# Reading a nanobody interface with a DUF1905 protein

The starting design was a 126-residue nanobody (VHH), modelled against a DUF1905 domain-containing protein from Alphaproteobacteria. Every structure and binding outcome here came from computation, not experiment.

Target sequence: MRYEFESELWMWKSPDAPASWRFVTLPKDVSQAIRTLTPLRNGFGSLRVSATVGKTTWKTSLFPSKEQGAFLLPMKADVRKKEKLSDGDMVKVAVELDF

Starting nanobody: QVQLVESGGALVQPGGSLRLSCAASGFIPNIFIMRWYRQAPGKEREWVAAIMFLGGRTTYEDSVKGRFTISRDDARNTVYLQMNSLKPEDTAVYYCAALDPDDVTSDLTESDFKHWGQGTQVTVSS

Structure prediction before any mutation:
């Protein structure tokens, strides 16, 4: 199954330490569809995916966020550099489940 | 760069309890997932417990479920492993390992973890 969406690239902010994590949040309807159709395969509830942004495709995992009620996609530094992405950019993303 | 130091390993009697600590120094934003691993003499290293810092979700290897609890103290950059009802089979060197979000892969195997402590010895013996 392949899902396409557009979402904001954001930086995780921590009040206790300088955080440099970067993510996009999957829309809630996409997140719910994935959760309904695909059993979670490891103890974190994370899901193996192939992610595509622009010309770059890479293998990674989606992670559930209870706070946001959605899956998060880690946006690796090398992908952000290749695709010239900055915090706050709206990013067109495709994720493909590895089933 | 993250540096990890385990502490709290000791000799304990069967049925006893012990709390291990993993203190992270350096910049905390490089830790996304923390795992405890253990290696008994003559055996391969195996994962024990894990915590994902975003959202606080935890998971455990089946043999330690209900006996061990992983937790963290964000204010002190420290992860704990509370070990209760210890058995001789729990005897091992315990390691903490950390995963940066940039190192996430689809499989999340031991080789994805680039930051390791030196280990702390836990011995459960009568």
């Amino acid at each position: 199954m392949r899902y396409e969406f557009e979402s904001e690239l954001w930086m995780w902010k921590s009040p206790d330490a300088p955080a440099s994590w970067r993510f996009v949040t999957l829309p809630k309807d996409v997140s719910q569809a994935i959760r309904t159709l695909t059993p979670l395969r490891n103890g974190f509830g994370s899901l193996r995916v192939s992610a595509t942004v622009g010309k770059t495709t890479w293998k990674t995992s989606l992670f559930p966020s209870k706070e946001q009620g959605a899956f998060l996609l880690p946006m690796k530094a090398d992908v952000r550099k290749k695709e010239k992405l900055s915090d706050g950019d709206m990013v067109k993303v495709a994720v493909e489940l590895d089933f | 760069q993250v540096q990890l130091v385990e502490s709290g390993g000791a000799l304990v009697q069967p049925g006893g309890s012990l709390r291990l600590s993993c203190a992270a120094s350096g910049f905390i934003p490089n830790i996304f997932i923390m795992r405890w691993y253990r290696q008994a003499p003559g055996k391969e290293r195996e994962w024990v417990a894990a915590i994902m810092f975003l959202g606080g979700r935890t998971t455990y290897e089946d043999s330690v479920k209900g006996r061990f609890t992983i937790s963290r103290d964000d204010a002190r950059n420290t992860v704990y492993l509370q070990m209760n009802s210890l058995k001789p089979e729990d005897t091992a060197v315990y390691y903490c390992a950390a995963l940066d979000p940039d190192d996430v892969t689809s499989d999340l195997t031991e080789s994805d973890f680039k930051h390791w402590g030196q280990g702390t010895q836990v011995t459960v013996s009568s």

Numbering runs sequentially along each chain rather than following an antibody scheme. All three of the nanobody's binding loops met the target. CDR1 lay along the target loop from A17 to W21 and reached F23, F44 and F63. CDR2 covered target F44 and F63 and extended to W12 and L72. CDR3 touched target W21, A77 and the strand around S61, and made a salt bridge with R48.

## Round 1: A50K

Binder A50, in CDR2, rested against target F44. Changing it to lysine was predicted to diminish binding sharply, and no reliable pose emerged. A long, charged side chain probably fitted poorly beside that ring.

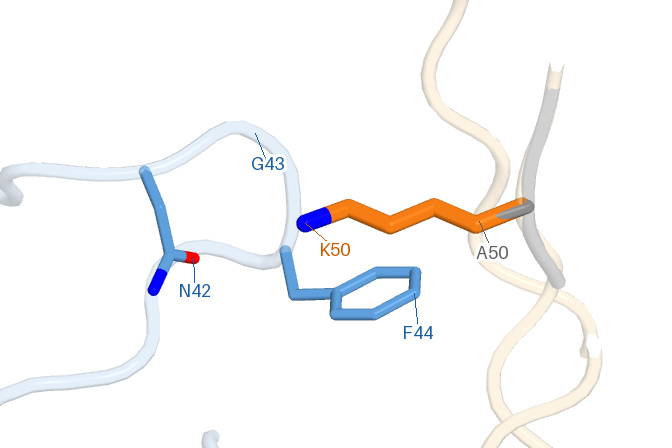
A50K overlaid on the earlier pose near target G43 and F44, with the old side chain gray, the new one orange and target residues blue. Each close-up shows one of several predicted models, with close polar atoms joined by dashes; a bond that most other predictions lack is treated as absent in the text.

## Round 2: P29S

Serine replaced CDR1 P29, which touched target A17, P18 and A19 and made a backbone hydrogen bond to W21. Predicted affinity was lower, and the placement became uncertain. Serine may have offered too little nonpolar surface to this target loop.

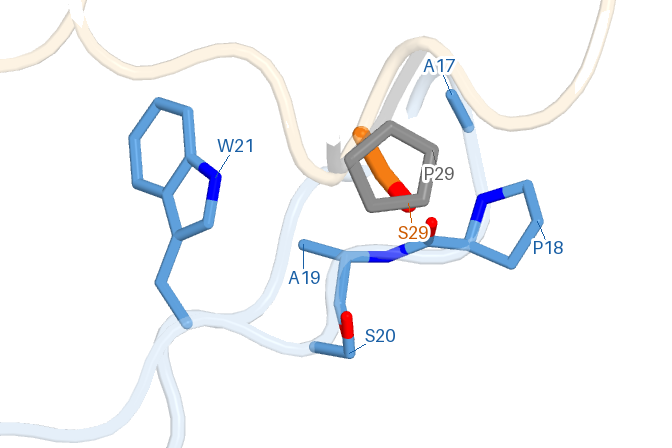
P29S overlaid on the earlier pose, beside target A17 through W21.

## Round 3: P29Y/N30H/I33W/R57L

In CDR1, P29 lay along target A17 to A19, N30 grazed W21, and I33 met F44 and F63. CDR2 R57 touched target F44 and P64 and hydrogen-bonded to the F44 backbone. Together the mutations were predicted to diminish binding. Without a dependable structure, the cause remained unclear.

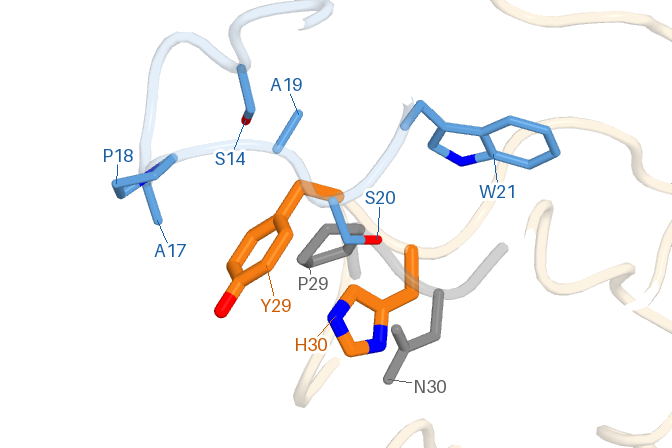
P29Y and N30H beside target S14 and A17 through W21.

## Round 4: M52L

CDR2 M52, in contact with target F44 and F63, became leucine. Predicted affinity was much higher, making this the best design so far. Leucine kept both partners, while binder N30 gained a hydrogen bond to target S20 and binder P29 lost contact with A19. Branched and less flexible than methionine, leucine may have fitted the two rings at a smaller cost in freedom of movement.

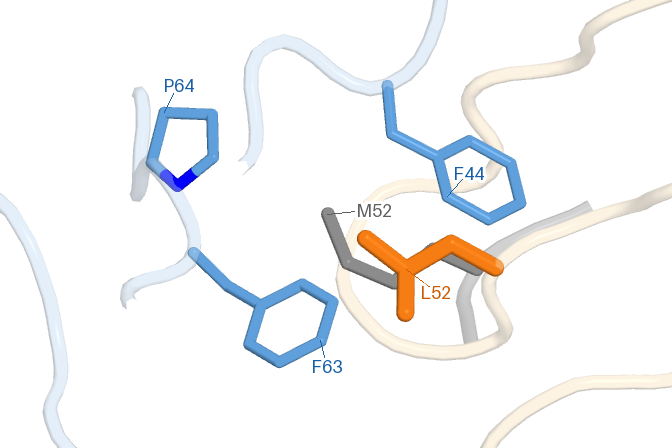
M52L with target F44, F63 and P64.

## Round 5: P101H

Histidine replaced CDR3 P101, which leaned on target W21. The mutation was predicted to diminish binding greatly, leaving no trustworthy pose. A polar ring may have been a poor partner for this hydrophobic surface.

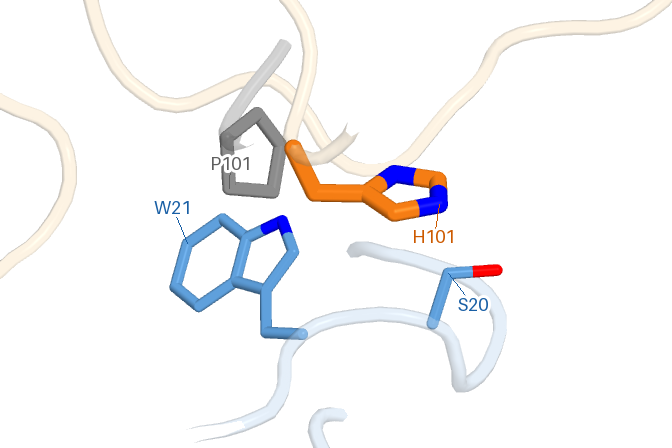
P101H overlaid on the earlier pose, near target S20 and W21.

## Round 6: I31V/D102E/S106L/D107G

CDR1 I31 brushed target W21. In CDR3, D102 touched target A77 and hydrogen-bonded to its backbone, S106 met R48, K59 and T60, and D107 paired with R48. Predicted affinity was far lower after the mutations, and the complex could not be modelled reliably. Removing the salt bridge may have contributed, but it was never tested alone.

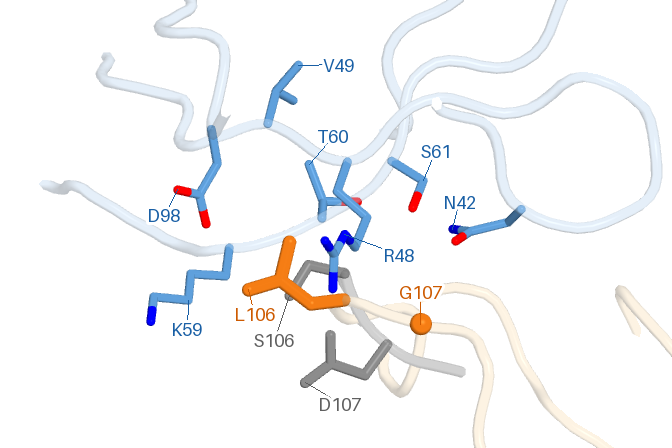
S106L and D107G near target R48, K59, T60 and S61.

## Round 7: L54N

CDR2 L54, nestled against target W12, W21 and L72, became asparagine. This was predicted to diminish binding steeply. N54 held no consistent contact, although binder V104 picked up target P74. The two side chains are similar in size, so the likely problem was putting a polar amide against a hydrophobic patch.

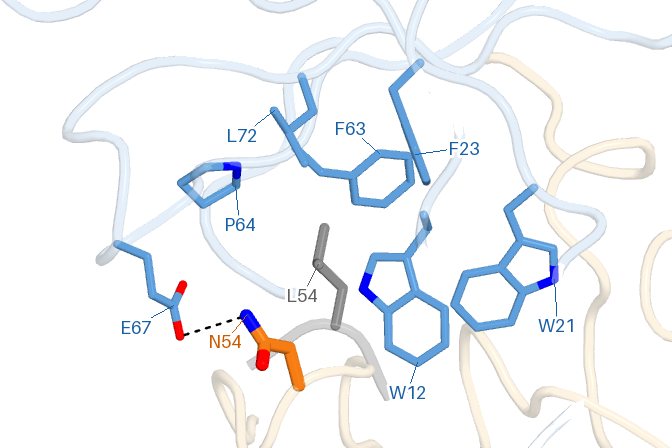
L54N with target W12, W21, F23 and L72.

## Round 8: S106P

Proline replaced CDR3 S106, which lay against target R48, K59 and T60. The mutation was predicted to boost binding and was carried forward with M52L. P106 kept the same neighbours. Binder I31 gained a backbone hydrogen bond to target W21 and binder D102 reached K76, while binder N30 lost its bond to S20. Proline restricts the backbone and may have steadied CDR3 in a suitable shape.

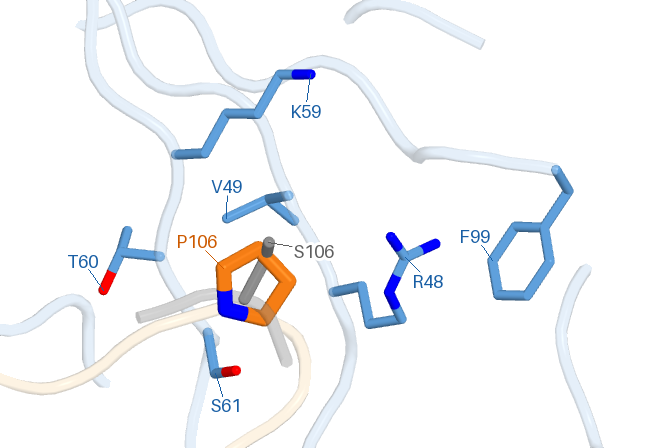
S106P beside target R48, K59, T60, S61 and F99.

## Round 9: N30D

In the best design so far, CDR1 N30 was now modelled with hydrogen bonds to target W21 and the backbone of S20. With aspartate there, predicted affinity was much lower. D30 only skimmed W21, and binder I28 and R57 lost target P18 and F44 respectively, although binder P29 gained contacts. Unlike asparagine, a charged aspartate side chain cannot donate a hydrogen bond, which may explain the loss.

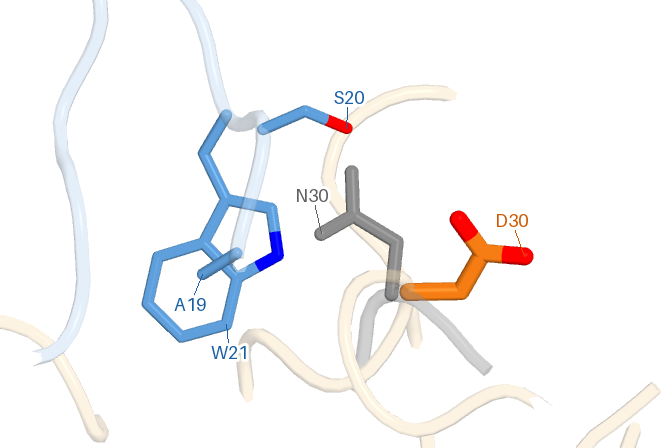
N30D beside target A19, S20 and W21.

## Round 10: I28L/I33P/D102P/T105I

CDR1 I28 and I33 touched target P18 and F44, respectively. CDR3 D102 met target K76 and A77, bonding to the latter's backbone, and binder T105 made a backbone hydrogen bond to S61. The combination was predicted to diminish binding severely, and no clear pose was found. The prolines might have distorted the loops, though no mutation could be singled out.

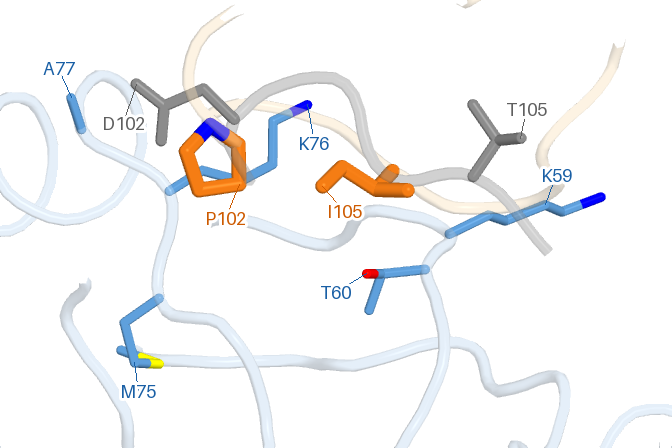
D102P and T105I overlaid on the earlier pose, near target K59, T60, K76 and A77.

## Round 11: P29F/L54F/R57S/P101F

Binder P29 had no stable contact at this stage. Binder L54 met target W12, W21 and L72, while binder R57 touched F44 and binder P101 touched W21. Predicted affinity was higher with the four mutations, and all were kept.

F29 lay against target P18 and A19 and made backbone hydrogen bonds with S20. F54 added target F23 and S65 to leucine's partners, S57 retained F44, and F101 spanned W21, R22, F23, P74 and M75. Binder I28 lost target P18, and binder N30 lost its bonds to W21 and the S20 backbone. The rings plausibly covered more hydrophobic surface, but the gain belonged to the set.

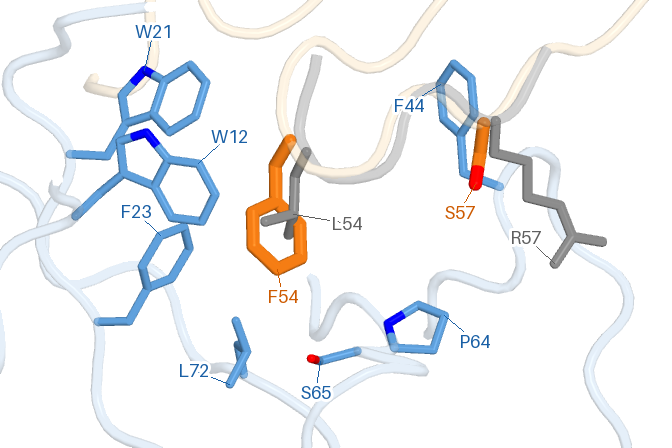
L54F and R57S with target W12, W21, F23, F44, S65 and L72.

## Round 12: F32I/A50Y/F101I/D102E

Binder F32 touched target W21, F23 and F63, and binder A50 met F44. In CDR3, F101 spanned target W21 to F23, P74 and M75, while D102 engaged K76 and A77. These mutations were predicted to diminish binding strongly. I32 lost target F63, I101 lost R22 and M75, and Y50 still touched F44. E102 kept its partners but sat near target D78. Reduced packing and repulsion between negative charges were both plausible causes.

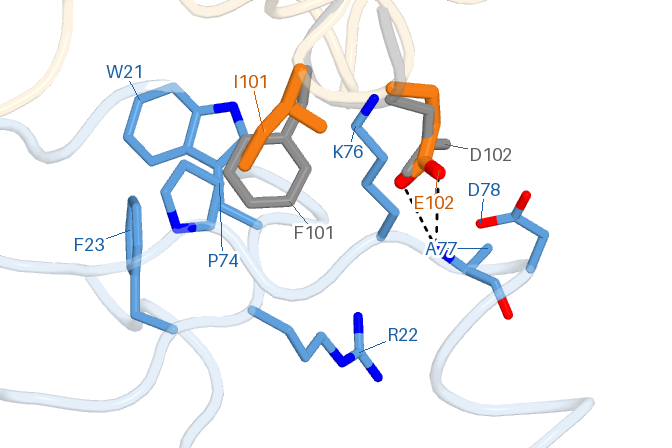
F101I and D102E near target W21, F23, P74, K76, A77 and D78.

## Round 13: N30L/A50P/V104S/P106Q

Binder N30 hydrogen-bonded to target S20, while binder A50 and V104 touched F44 and F63, respectively. Binder P106 met target R48, K59, T60 and F99, with a backbone hydrogen bond to S61. Predicted affinity was far lower for the variant. It had no credible pose, so contacts could not apportion the loss.

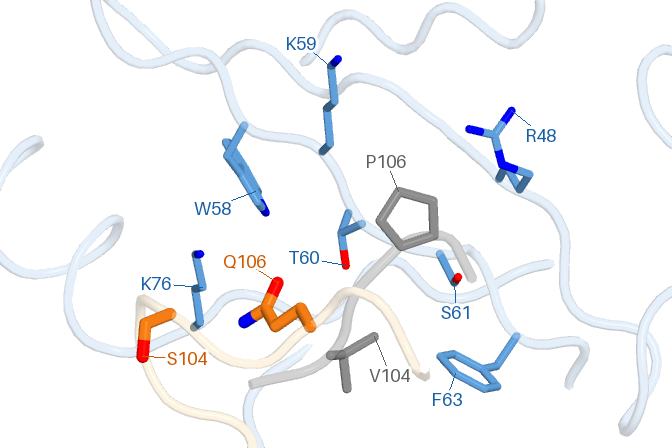
P106Q and V104S overlaid on the earlier pose, near target R48, K59, S61 and F63.

## Round 14: V104I

CDR3 V104, against target F63, became the slightly larger isoleucine. Predicted affinity was essentially unchanged, and valine stayed. I104 touched target P74 as well as F63, a reminder that an added contact need not improve a design.

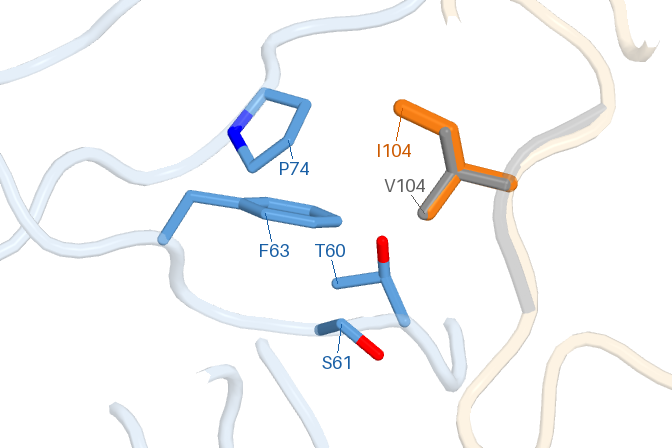
V104I with target T60, S61, F63 and P74.

## Round 15: F101Y

This mutation added a hydroxyl to binder F101, which contacted target W21, R22, F23, P74 and M75. It was predicted to diminish binding. Y101 hydrogen-bonded to the target's R22 and M75 backbones and touched W21, P74 and K76, but lost F23. Binder F29 and I31 also lost backbone hydrogen bonds, and binder F54 left target S65. Accommodating the hydroxyl may have disturbed more than its bonds repaid.

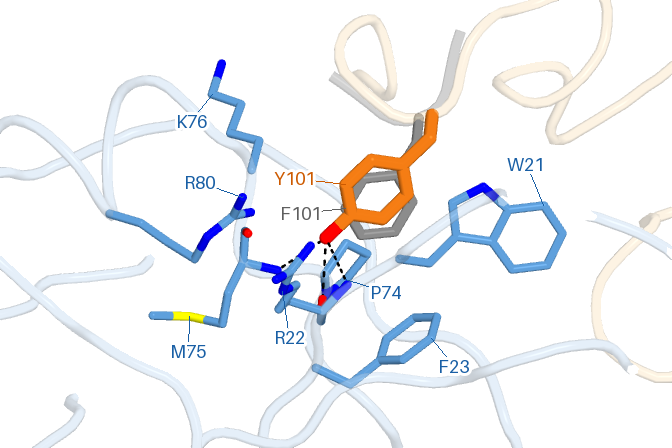
F101Y among target W21, R22, F23, P74, M75 and K76.

## Round 16: L108T

Threonine replaced CDR3 L108, which made only glancing contact with target F63. Predicted affinity was much lower. T108 had no lasting contact, the nanobody shifted, and binder F54 and D102 lost target S65 and K76, respectively. So light a contact hardly explained the result; leucine may instead have supported the loop's shape.

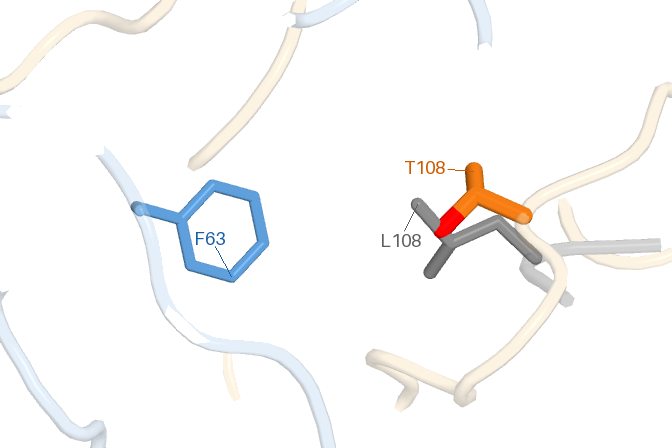
L108T near target F63.

## Round 17: S57K

CDR2 S57, beside target F44, became lysine. Predicted binding stayed about level, so serine was retained. K57 also touched F44, suggesting that this position could tolerate quite different polar side chains.

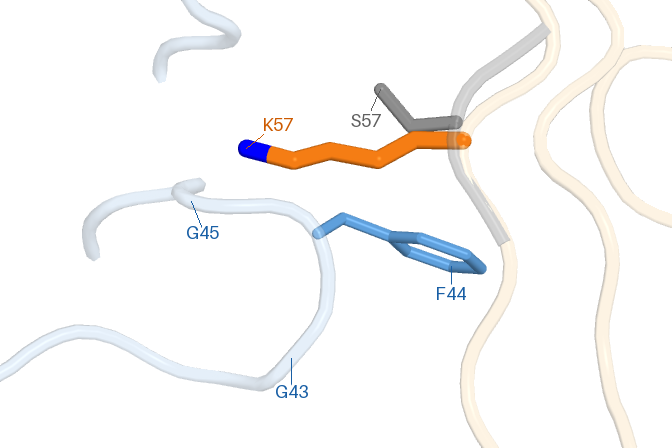
S57K beside target G43, F44 and G45.

## The final design and what this target wants

The best design overall came from round 11 and carried P29F/M52L/L54F/R57S/P101F/S106P. Its interface was modelled with confidence, and its predicted affinity was much higher than the starting design's.

Final nanobody: QVQLVESGGALVQPGGSLRLSCAASGFIFNIFIMRWYRQAPGKEREWVAAILFFGGSTTYEDSVKGRFTISRDDARNTVYLQMNSLKPEDTAVYYCAALDFDDVTPDLTESDFKHWGQGTQVTVSS

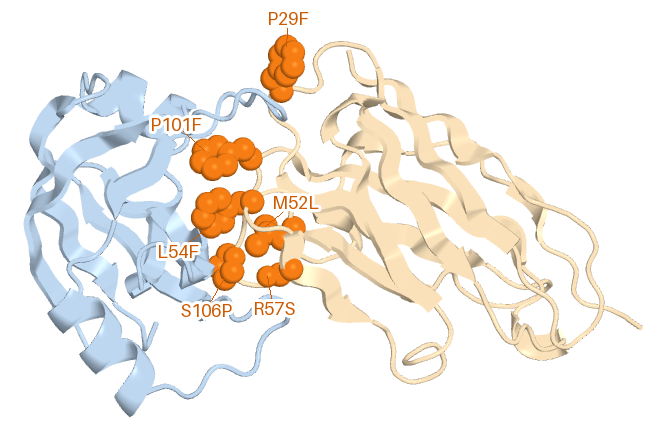
The whole final complex, with the target pale blue, the binder pale orange and side chains that differ from the start as orange spheres.

The predictions favored hydrophobic cover for the target's aromatic residues. Binder F32, F54 and F101 gathered around target W21 and F23, with binder F29 on the neighbouring loop, although the new phenylalanines were only introduced together. Leucine at binder position 52, against target F44 and F63, gave the clearest single gain, and nearby position 50 did best as a small alanine.

Around that core, the predictions favored proline at binder 106, a hydrogen-bonding asparagine at 30 and leucine at 108. Binder D102 kept its bond to target A77, and binder D107 its salt bridge with R48, though neither was tested alone. Position 104 accepted valine or isoleucine, and 57 serine or lysine.

The binder changes to avoid, by these predictions, were lysine at 50, serine at 29, aspartate at 30, and more polar side chains at 54, 101 or 108, even the single added hydroxyl of tyrosine at 101.